# Fitting a helical minibinder to a DUF3294 protein

The surface covered by this binder was a long helical stretch of a DUF3294 domain containing protein from Nitzschia inconspicua. Leucines and methionines formed a nonpolar stripe along it, bordered by glutamines, with glutamates toward one end.

Target sequence: MQLSLAPIQAQLQPMQAQLAQLQPMQEQLAQLQEQLAQLQPMQEQLNNMEARQLNSEARQLNSVANYKSDPLRGMTNAAGHMFPQFPNTLGELLAMNGVQMTAFLNHYGLGVPVSNETKLYRIQKFIGMRIS

Starting binder, 94 residues: NKSRELLIALRQARIEGEELKEEAKEALEEAIELFEQAEEAVAEGETEEAEELFEQTEEFIEIFLQTVADFIQAHEDAKEAVREAKEEAKKAAS

Predicted starting complex, target first:
Amino acid sequence: MQLSLAPIQAQLQPMQAQLAQLQPMQEQLAQLQEQLAQLQPMQEQLNNMEARQLNSEARQLNSVANYKSDPLRGMTNAAGHMFPQFPNTLGELLAMNGVQMTAFLNHYGLGVPVSNETKLYRIQKFIGMRIS
Amino acid sequence: NKSRELLIALRQARIEGEELKEEAKEALEEAIELFEQAEEAVAEGETEEAEELFEQTEEFIEIFLQTVADFIQAHEDAKEAVREAKEEAKKAAS
């Protein structure tokens, strides 16, 4: 056996290796935080894809409503929520007053026009009704 | 039918995506916490403790990376479902 500095260096090398790990690992963790942040816009894409499909089906069902008793299918807004007072039938839709129509338009982000006739037109068009 | 099948697939992807996103966040938070403890152990000269903490940090980094890969797969599956439904609609219209 040769006398050398190897025993002392063997005791110091784990500490030196650990110090050397700090910066690369810190940089790796920062990169992972950026990857995590990218998941949110992708999740929003998933939410939008589902909402568009839900609303497409609802519009198709609503497009055939002709009688006051005919049912209506609720619509989903950008946040994934149905208007709590969504009319259950064509008759209920046509009976809405200006306050109710304003609440509807605000819930779906459709803009609120001055006239009640224009409010109703926008609501009907939004839910897929045929306007003759 | 195809419209209903698409809705089910998109709903499942949305739900799975939210779960995977939360799991990824939790794994990364744990990895960061363990790394901070490892930094403290290194500063104190606690070499055995520091080594264990680095190993645990790496384990949660691996969990994070797998979880992100699963999220990306769910997102890709949803996009493929939409593409297939559009292709079927195009054939039905021609």

Two binder helices followed the stripe. Helix 1 ran from target E57 back to Q18, and helix 2 returned as far as target M49. Each step made replacements in the template, meaning the best design up to that point. All structures and judgments of binding here came from prediction, and none was measured.

## Step 1: G17Q+A24W

G17Q+A24W gave a large predicted loss. In helix 1, G17 had only grazed target Q43 and L46, and A24 target L36 and L39. The variant could not be placed reliably on the target. Small residues may let the helices approach closely here, though either enlargement could have been responsible.

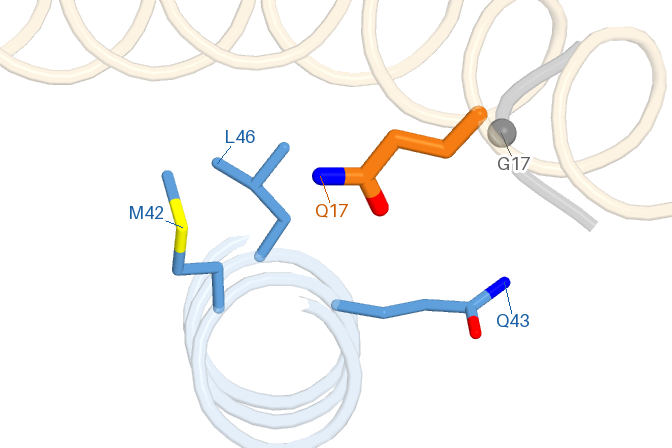
G17Q beside target M42, Q43 and L46, with the old side chain gray, the new one orange and target residues blue. In every panel, a dashed line is a polar contact in that particular model; the text follows the consensus of the predictions, so the two can differ.

## Step 2: L6I+A31Y

With L6I+A31Y, the result was a predicted loss. I6 lay against target Q53, as leucine had. Farther along helix 1, A31 had scarcely reached target L29, whereas tyrosine packed against it and hydrogen bonded to the backbone of target M25. However, binder F35 lost its packing on target L29, I32 on Q33, and R11 on E50. The new ring may have made its contacts at its neighbors' expense.

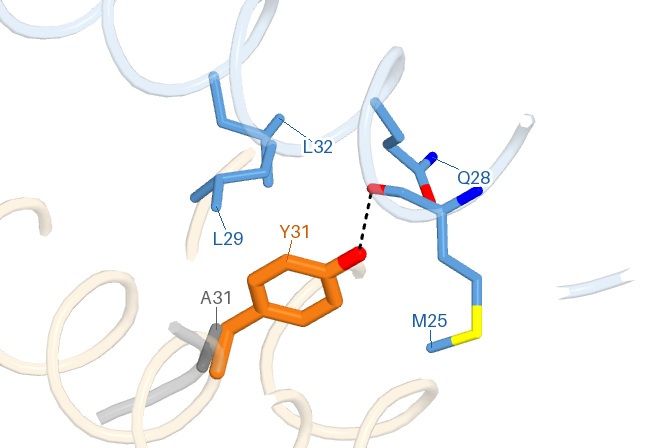
A31Y with target M25, Q28, L29 and L32.

## Step 3: F54Y+E58W

The helix 2 replacements F54Y+E58W produced a large predicted loss. F54 had nestled among target Q18, Q21, L22 and M25, with E58 also against M25. No dependable arrangement emerged for the variant. A hydroxyl is costly to bury and tryptophan needs room, but neither explanation was tested separately.

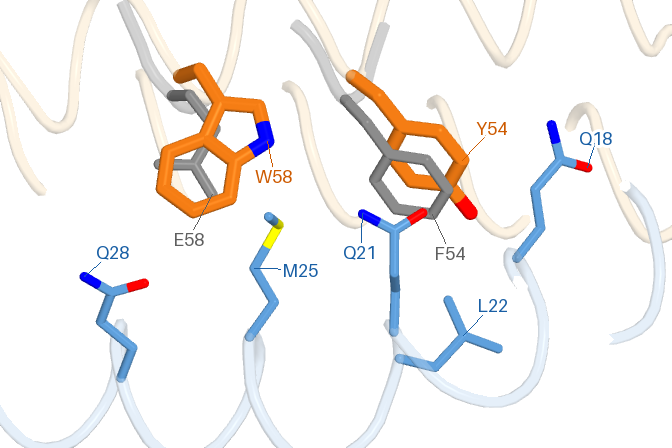
F54Y+E58W laid onto the template's pose, near target Q18, Q21, L22, M25 and Q28.

## Step 4: V68Y+F71V

V68Y+F71V left predicted binding about level. In helix 2, Y68 kept valine's contact with target L39, reached Q35 and hydrogen bonded to Q38. V71 retained target L39 but gave up M42 and Q43, while binder I72 picked up M42. Added contacts may have offset the missing phenyl ring. Neither replacement was kept.

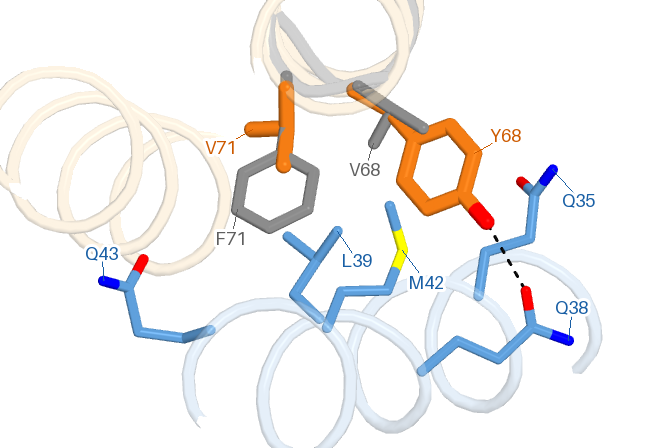
V68Y+F71V with target Q35, Q38, L39, M42 and Q43.

## Step 5: S3T+F54L

S3T+F54L led to a large predicted loss. S3, at the start of helix 1, had hydrogen bonded to target Q53 and E57, far from the patch under binder F54. The variant's placement was too uncertain to read new contacts. Both pairs that altered F54 fared badly, suggesting that its flat, nonpolar ring mattered, although each included another replacement.

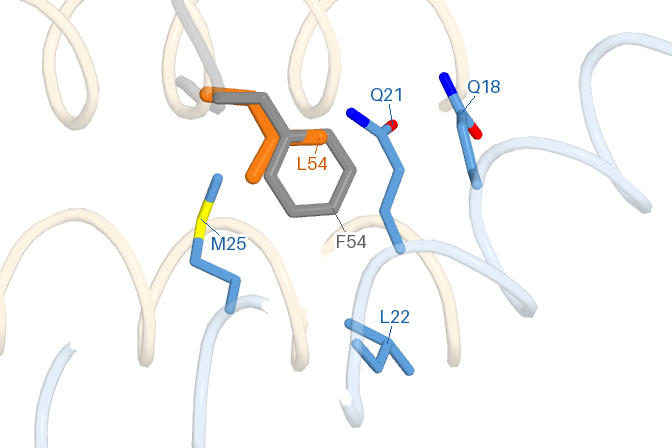
F54L overlaid on the template's pose, with target Q18, Q21, L22 and M25.

## Step 6: K21I+I72H

K21I+I72H brought a predicted gain. In helix 1, K21 had rested on target L39 and hydrogen bonded to Q40. Isoleucine kept L39 and exchanged the bond for packing against target Q43. In helix 2, H72 settled onto target M42, which I72 had only brushed, and binder F71 reached target L46. Fuller coverage of the stripe plausibly helped, and both replacements entered the template.

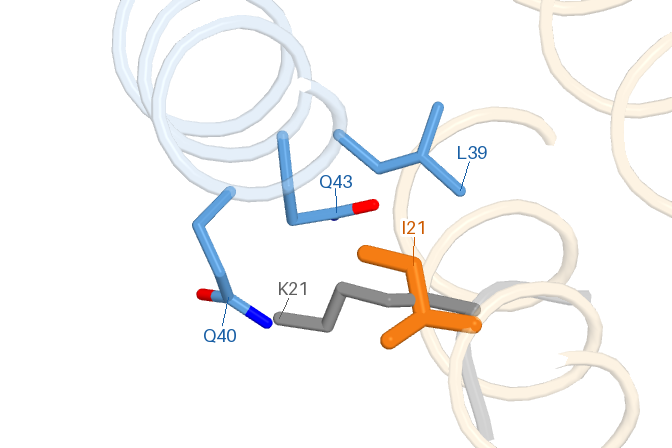
K21I beside target L39, Q40 and Q43.

## Step 7: A13K+L28T

On the new template, A13K+L28T caused a large predicted loss. L28, in helix 1, had spanned target L32, Q33 and L36, but threonine reached only L36. A13 had skimmed target L46, and lysine found no lasting partner. Binder A78 gained L46, while S3 and L6 let go of target Q53. A short, polar threonine probably covered the target's leucines poorly.

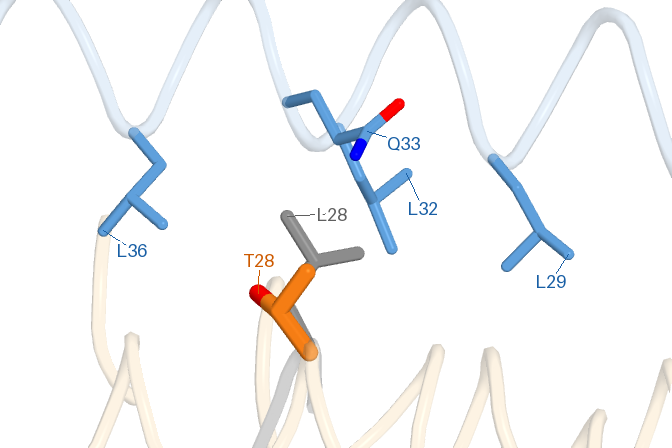
L28T with target L29, L32, Q33 and L36.

## Step 8: S3N+R11V

For S3N+R11V, the predicted loss was large. Neither new residue held a consistent target contact. The hydrogen bonds from S3 to target Q53 and E57 disappeared, as did the packing and salt bridge between R11 and target E50. Binder F71 also lost target L46. Valine has neither arginine's reach nor its charge, which may have mattered at this acidic end.

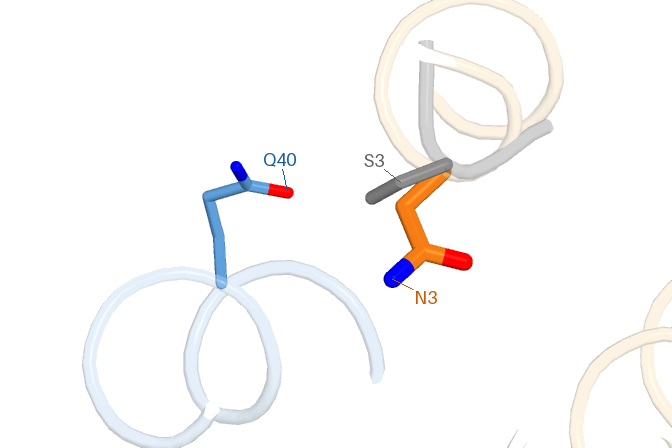
S3N with target Q40, the old binder laid onto the new pose.

## Step 9: F71I+H75A

F71I+H75A resulted in a large predicted loss. F71 had covered target L39, M42, Q43 and L46, of which isoleucine kept only L39. A75 still touched target M42 but lacked histidine's packing on L46 and hydrogen bond to Q45. Binder K79 also left target M49. Since a smaller residue at 71 was tolerated alongside V68Y, the likely problem was thinning this part of helix 2 without compensation.

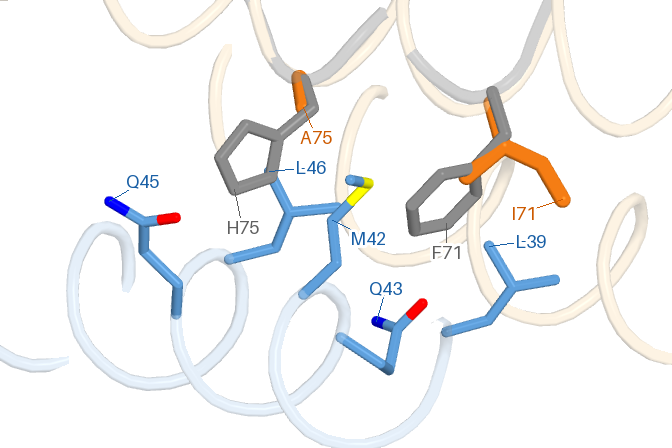
F71I+H75A with target L39, M42, Q43, Q45 and L46.

## Step 10: L7I+E18Q

The helix 1 pair L7I+E18Q yielded a predicted gain and was carried forward. I7 kept leucine's contacts with target Q53 and L54 and added E57. Binder Q18, like the glutamate before it, had packing and a backbone hydrogen bond with target Q43. Broader packing or removal of a negative charge may have helped. The price was that binder S3 lost its backbone hydrogen bond with target Q53, and binder R4 came near the similarly charged target R73.

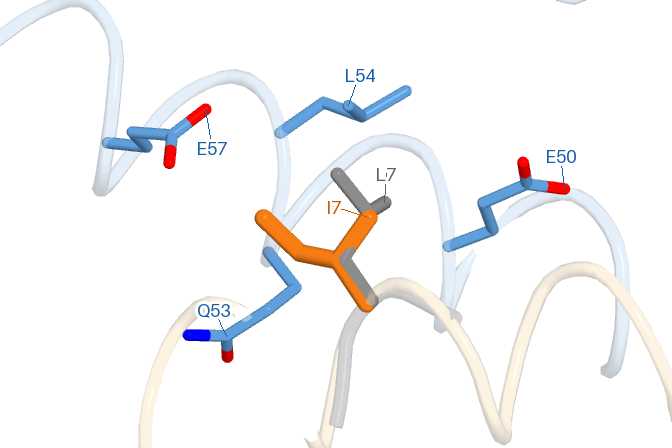
L7I among target E50, Q53, L54 and E57.

## Step 11: L10M+E39A

L10M+E39A came out as a predicted loss. In helix 1, L10 had fitted among target M49, E50 and Q53, whereas methionine met only E50. Position 39 remained marginal to target L22. Binder S3 and R14 gained contacts, but R4 lost its salt bridge to target E57 and L6 left Q53. Branched leucine seemed to fill this site better than flexible methionine.

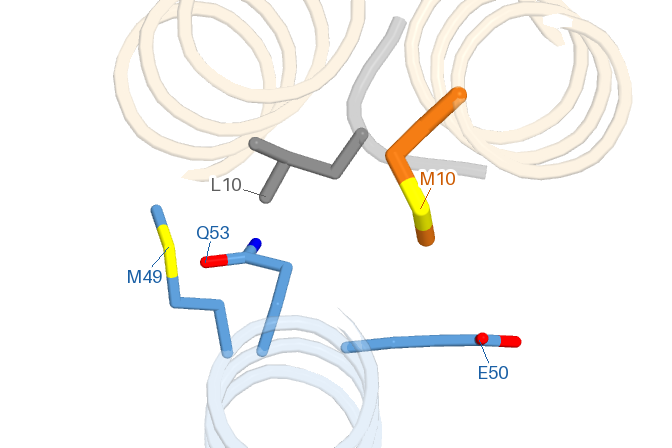
L10M with target M49, E50 and Q53.

## Step 12: L6S+H75M

After L6S+H75M, predicted binding was essentially unchanged, so the template stood. S6 hydrogen bonded to target Q53 where leucine had packed. M75 retained target M42 and L46 and lay against Q45 without histidine's hydrogen bond. Binder A13 and V82 gained packing, while R11 lost target E50 and F71 lost L46. These exchanges apparently balanced.

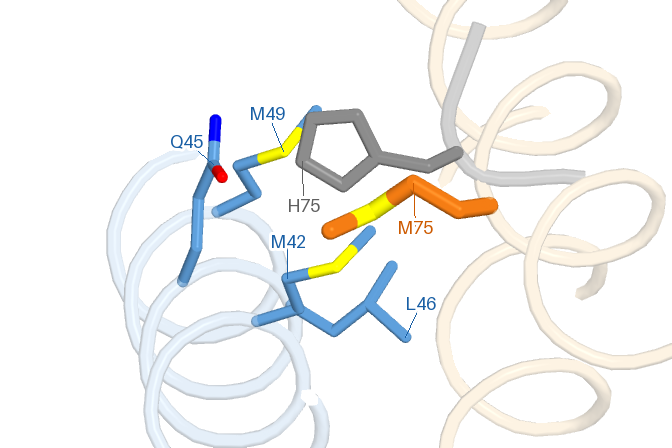
H75M beside target M42, Q45, L46 and M49.

## Step 13: L6P+A78M

L6P+A78M incurred a large predicted loss. In helix 2, M78 packed against target L46, which alanine had hardly reached, but P6 lost leucine's hold on target Q53. Despite some new packing elsewhere, binder L10 left target M49, R11 lost its salt bridge, and binder Q18 stopped packing on target Q43. Proline lacks the backbone hydrogen that helices use for bonding, so it may have distorted helix 1.

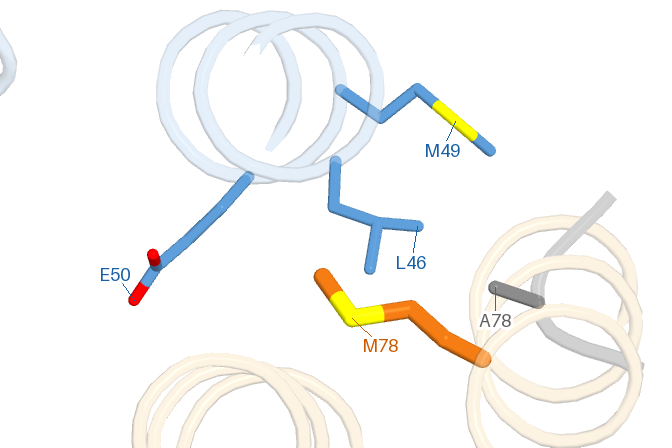
A78M with target L46, M49 and E50.

## Step 14: F35Y+E51R

F35Y+E51R made little predicted difference and was not adopted. In helix 1, Y35 preserved phenylalanine's contacts with target L22, M25, Q26 and L29 and added a hydrogen bond to the L22 backbone. Position 51 in helix 2 stayed at the fringe of target Q18. The new bond may only have repaid the cost of taking the hydroxyl out of water.

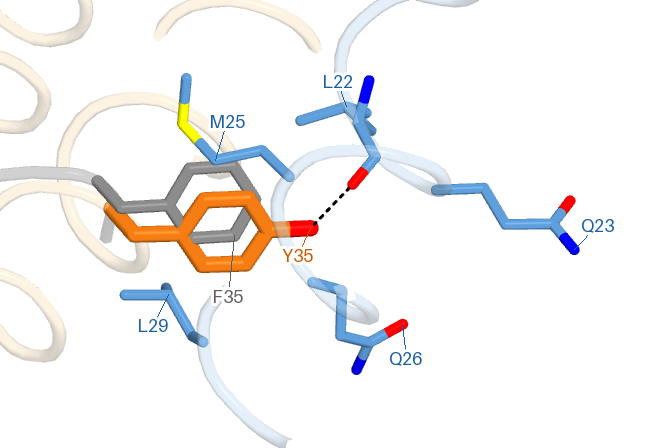
F35Y among target L22, Q23, M25, Q26 and L29.

## Step 15: L10Y+F35D

With L10Y+F35D came a large predicted loss, and no trustworthy model of the complex. Aspartate put a short, charged group where F35 had covered target L22, M25 and L29, probably a poor match. Tyrosine may also have crowded the site of L10 beside target M49, E50 and Q53.

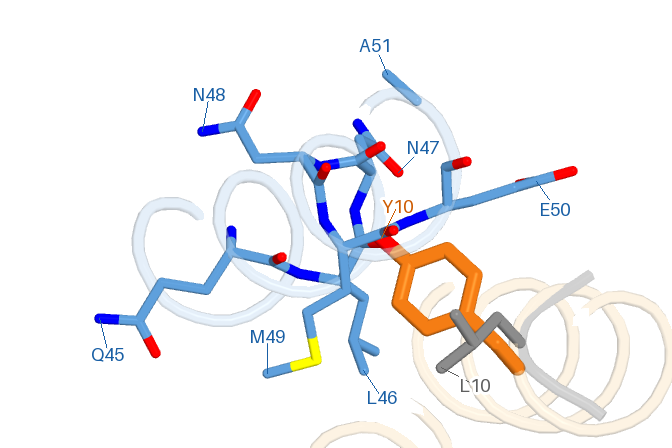
L10Y laid onto the template's pose, along target Q45 through A51.

## Step 16: E39D+E58Y

E39D+E58Y was roughly neutral in the prediction, leaving the template as it was. D39 packed against target L22, which glutamate had only grazed. Y58 kept glutamate's contact with target M25 and added a hydrogen bond to Q21. Position 58 thus accepted a ring, but the contacts did not explain why no benefit followed.

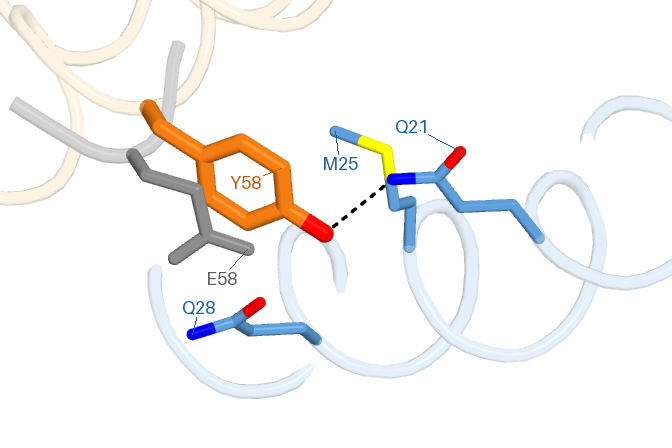
E58Y with target Q21, M25 and Q28.

## Step 17: L10A+F71H

The outcome of L10A+F71H was a predicted loss. Of leucine's contacts with target M49, E50 and Q53, alanine kept just a trace at E50. H71 held target L39 and M42 and hydrogen bonded to Q43, but missed L46. Binder R4, L6 and I7 lost contacts as S3, R14 and Q18 gained others. Reduced nonpolar coverage at either replaced position could account for the result.

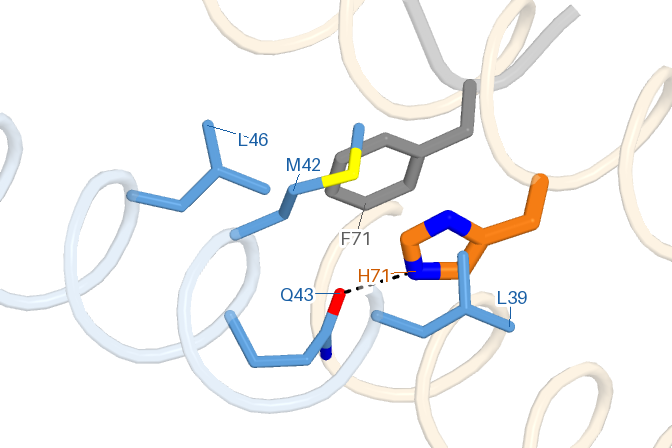
F71H beside target L39, M42, Q43 and L46.

## Step 18: L28E+I32D

L28E+I32D ended in a large predicted loss. E28 packed against and hydrogen bonded to target Q33 but abandoned target L32 and L36. One turn along helix 1, D32 scarcely reached target L29 and Q33, where isoleucine had packed. Carboxylates prefer water and probably made poor partners for this leucine-rich stretch.

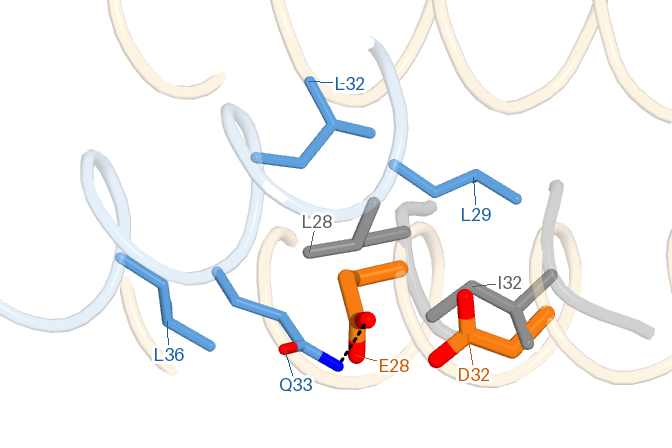
L28E+I32D with target L29, L32, Q33 and L36.

## Step 19: Q18Y+E39V

Q18Y+E39V gave no clear predicted gain or loss and was not retained. Binder Y18 maintained glutamine's contacts with target Q43, adding packing and a hydrogen bond to N47. V39, like glutamate, hardly met target L22. The contacts alone did not explain the level result.

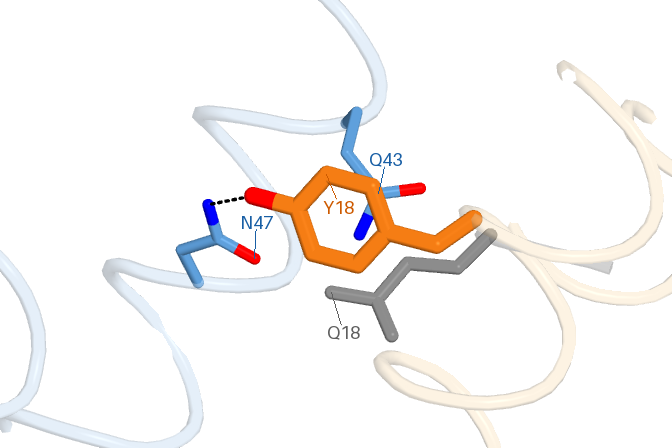
Binder Q18Y beside target Q43 and N47.

## The design with L7I+E18Q+K21I+I72H

The best design combined the replacements of steps 6 and 10. It showed a large predicted gain over the start, with a confidently modelled interface.

Final sequence: NKSRELIIALRQARIEGQELIEEAKEALEEAIELFEQAEEAVAEGETEEAEELFEQTEEFIEIFLQTVADFHQAHEDAKEAVREAKEEAKKAAS

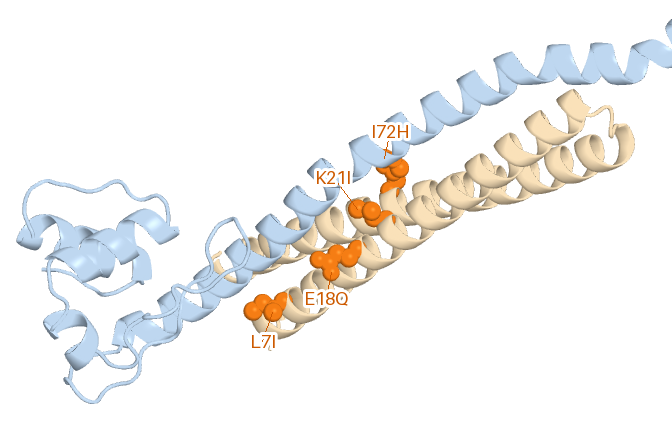
The whole final complex, with the target pale blue, the binder pale orange and side chains that differ from the start as orange spheres.

## What this target wants from a binder

The predictions favored continuous nonpolar cover over the target's stripe, supplied by binder L10, I21, L28, I32 and F35 in helix 1 and F54 and F71 in helix 2. Binder I61 and F64 also lay on it but were never varied. Because replacements came in pairs, each preference remains an inference: branched aliphatic side chains at 10, 21, 28 and 32, phenylalanine or tyrosine at 35, and phenylalanine at 54 and, unless compensated, at 71. Around target M42, histidine suited position 72, and histidine or methionine suited 75.

Toward the target's acidic end, the favored binder had serine at 3, isoleucine at 7, neutral glutamine at 18, and arginines at 11 and 14 facing target E50. The predictions argued against carboxylates on the stripe, proline early in helix 1, enlarging 17 and 24 together, and shrinking 71 and 75 together. Extra hydrogen bonds along the stripe's edges did not suffice for a predicted gain.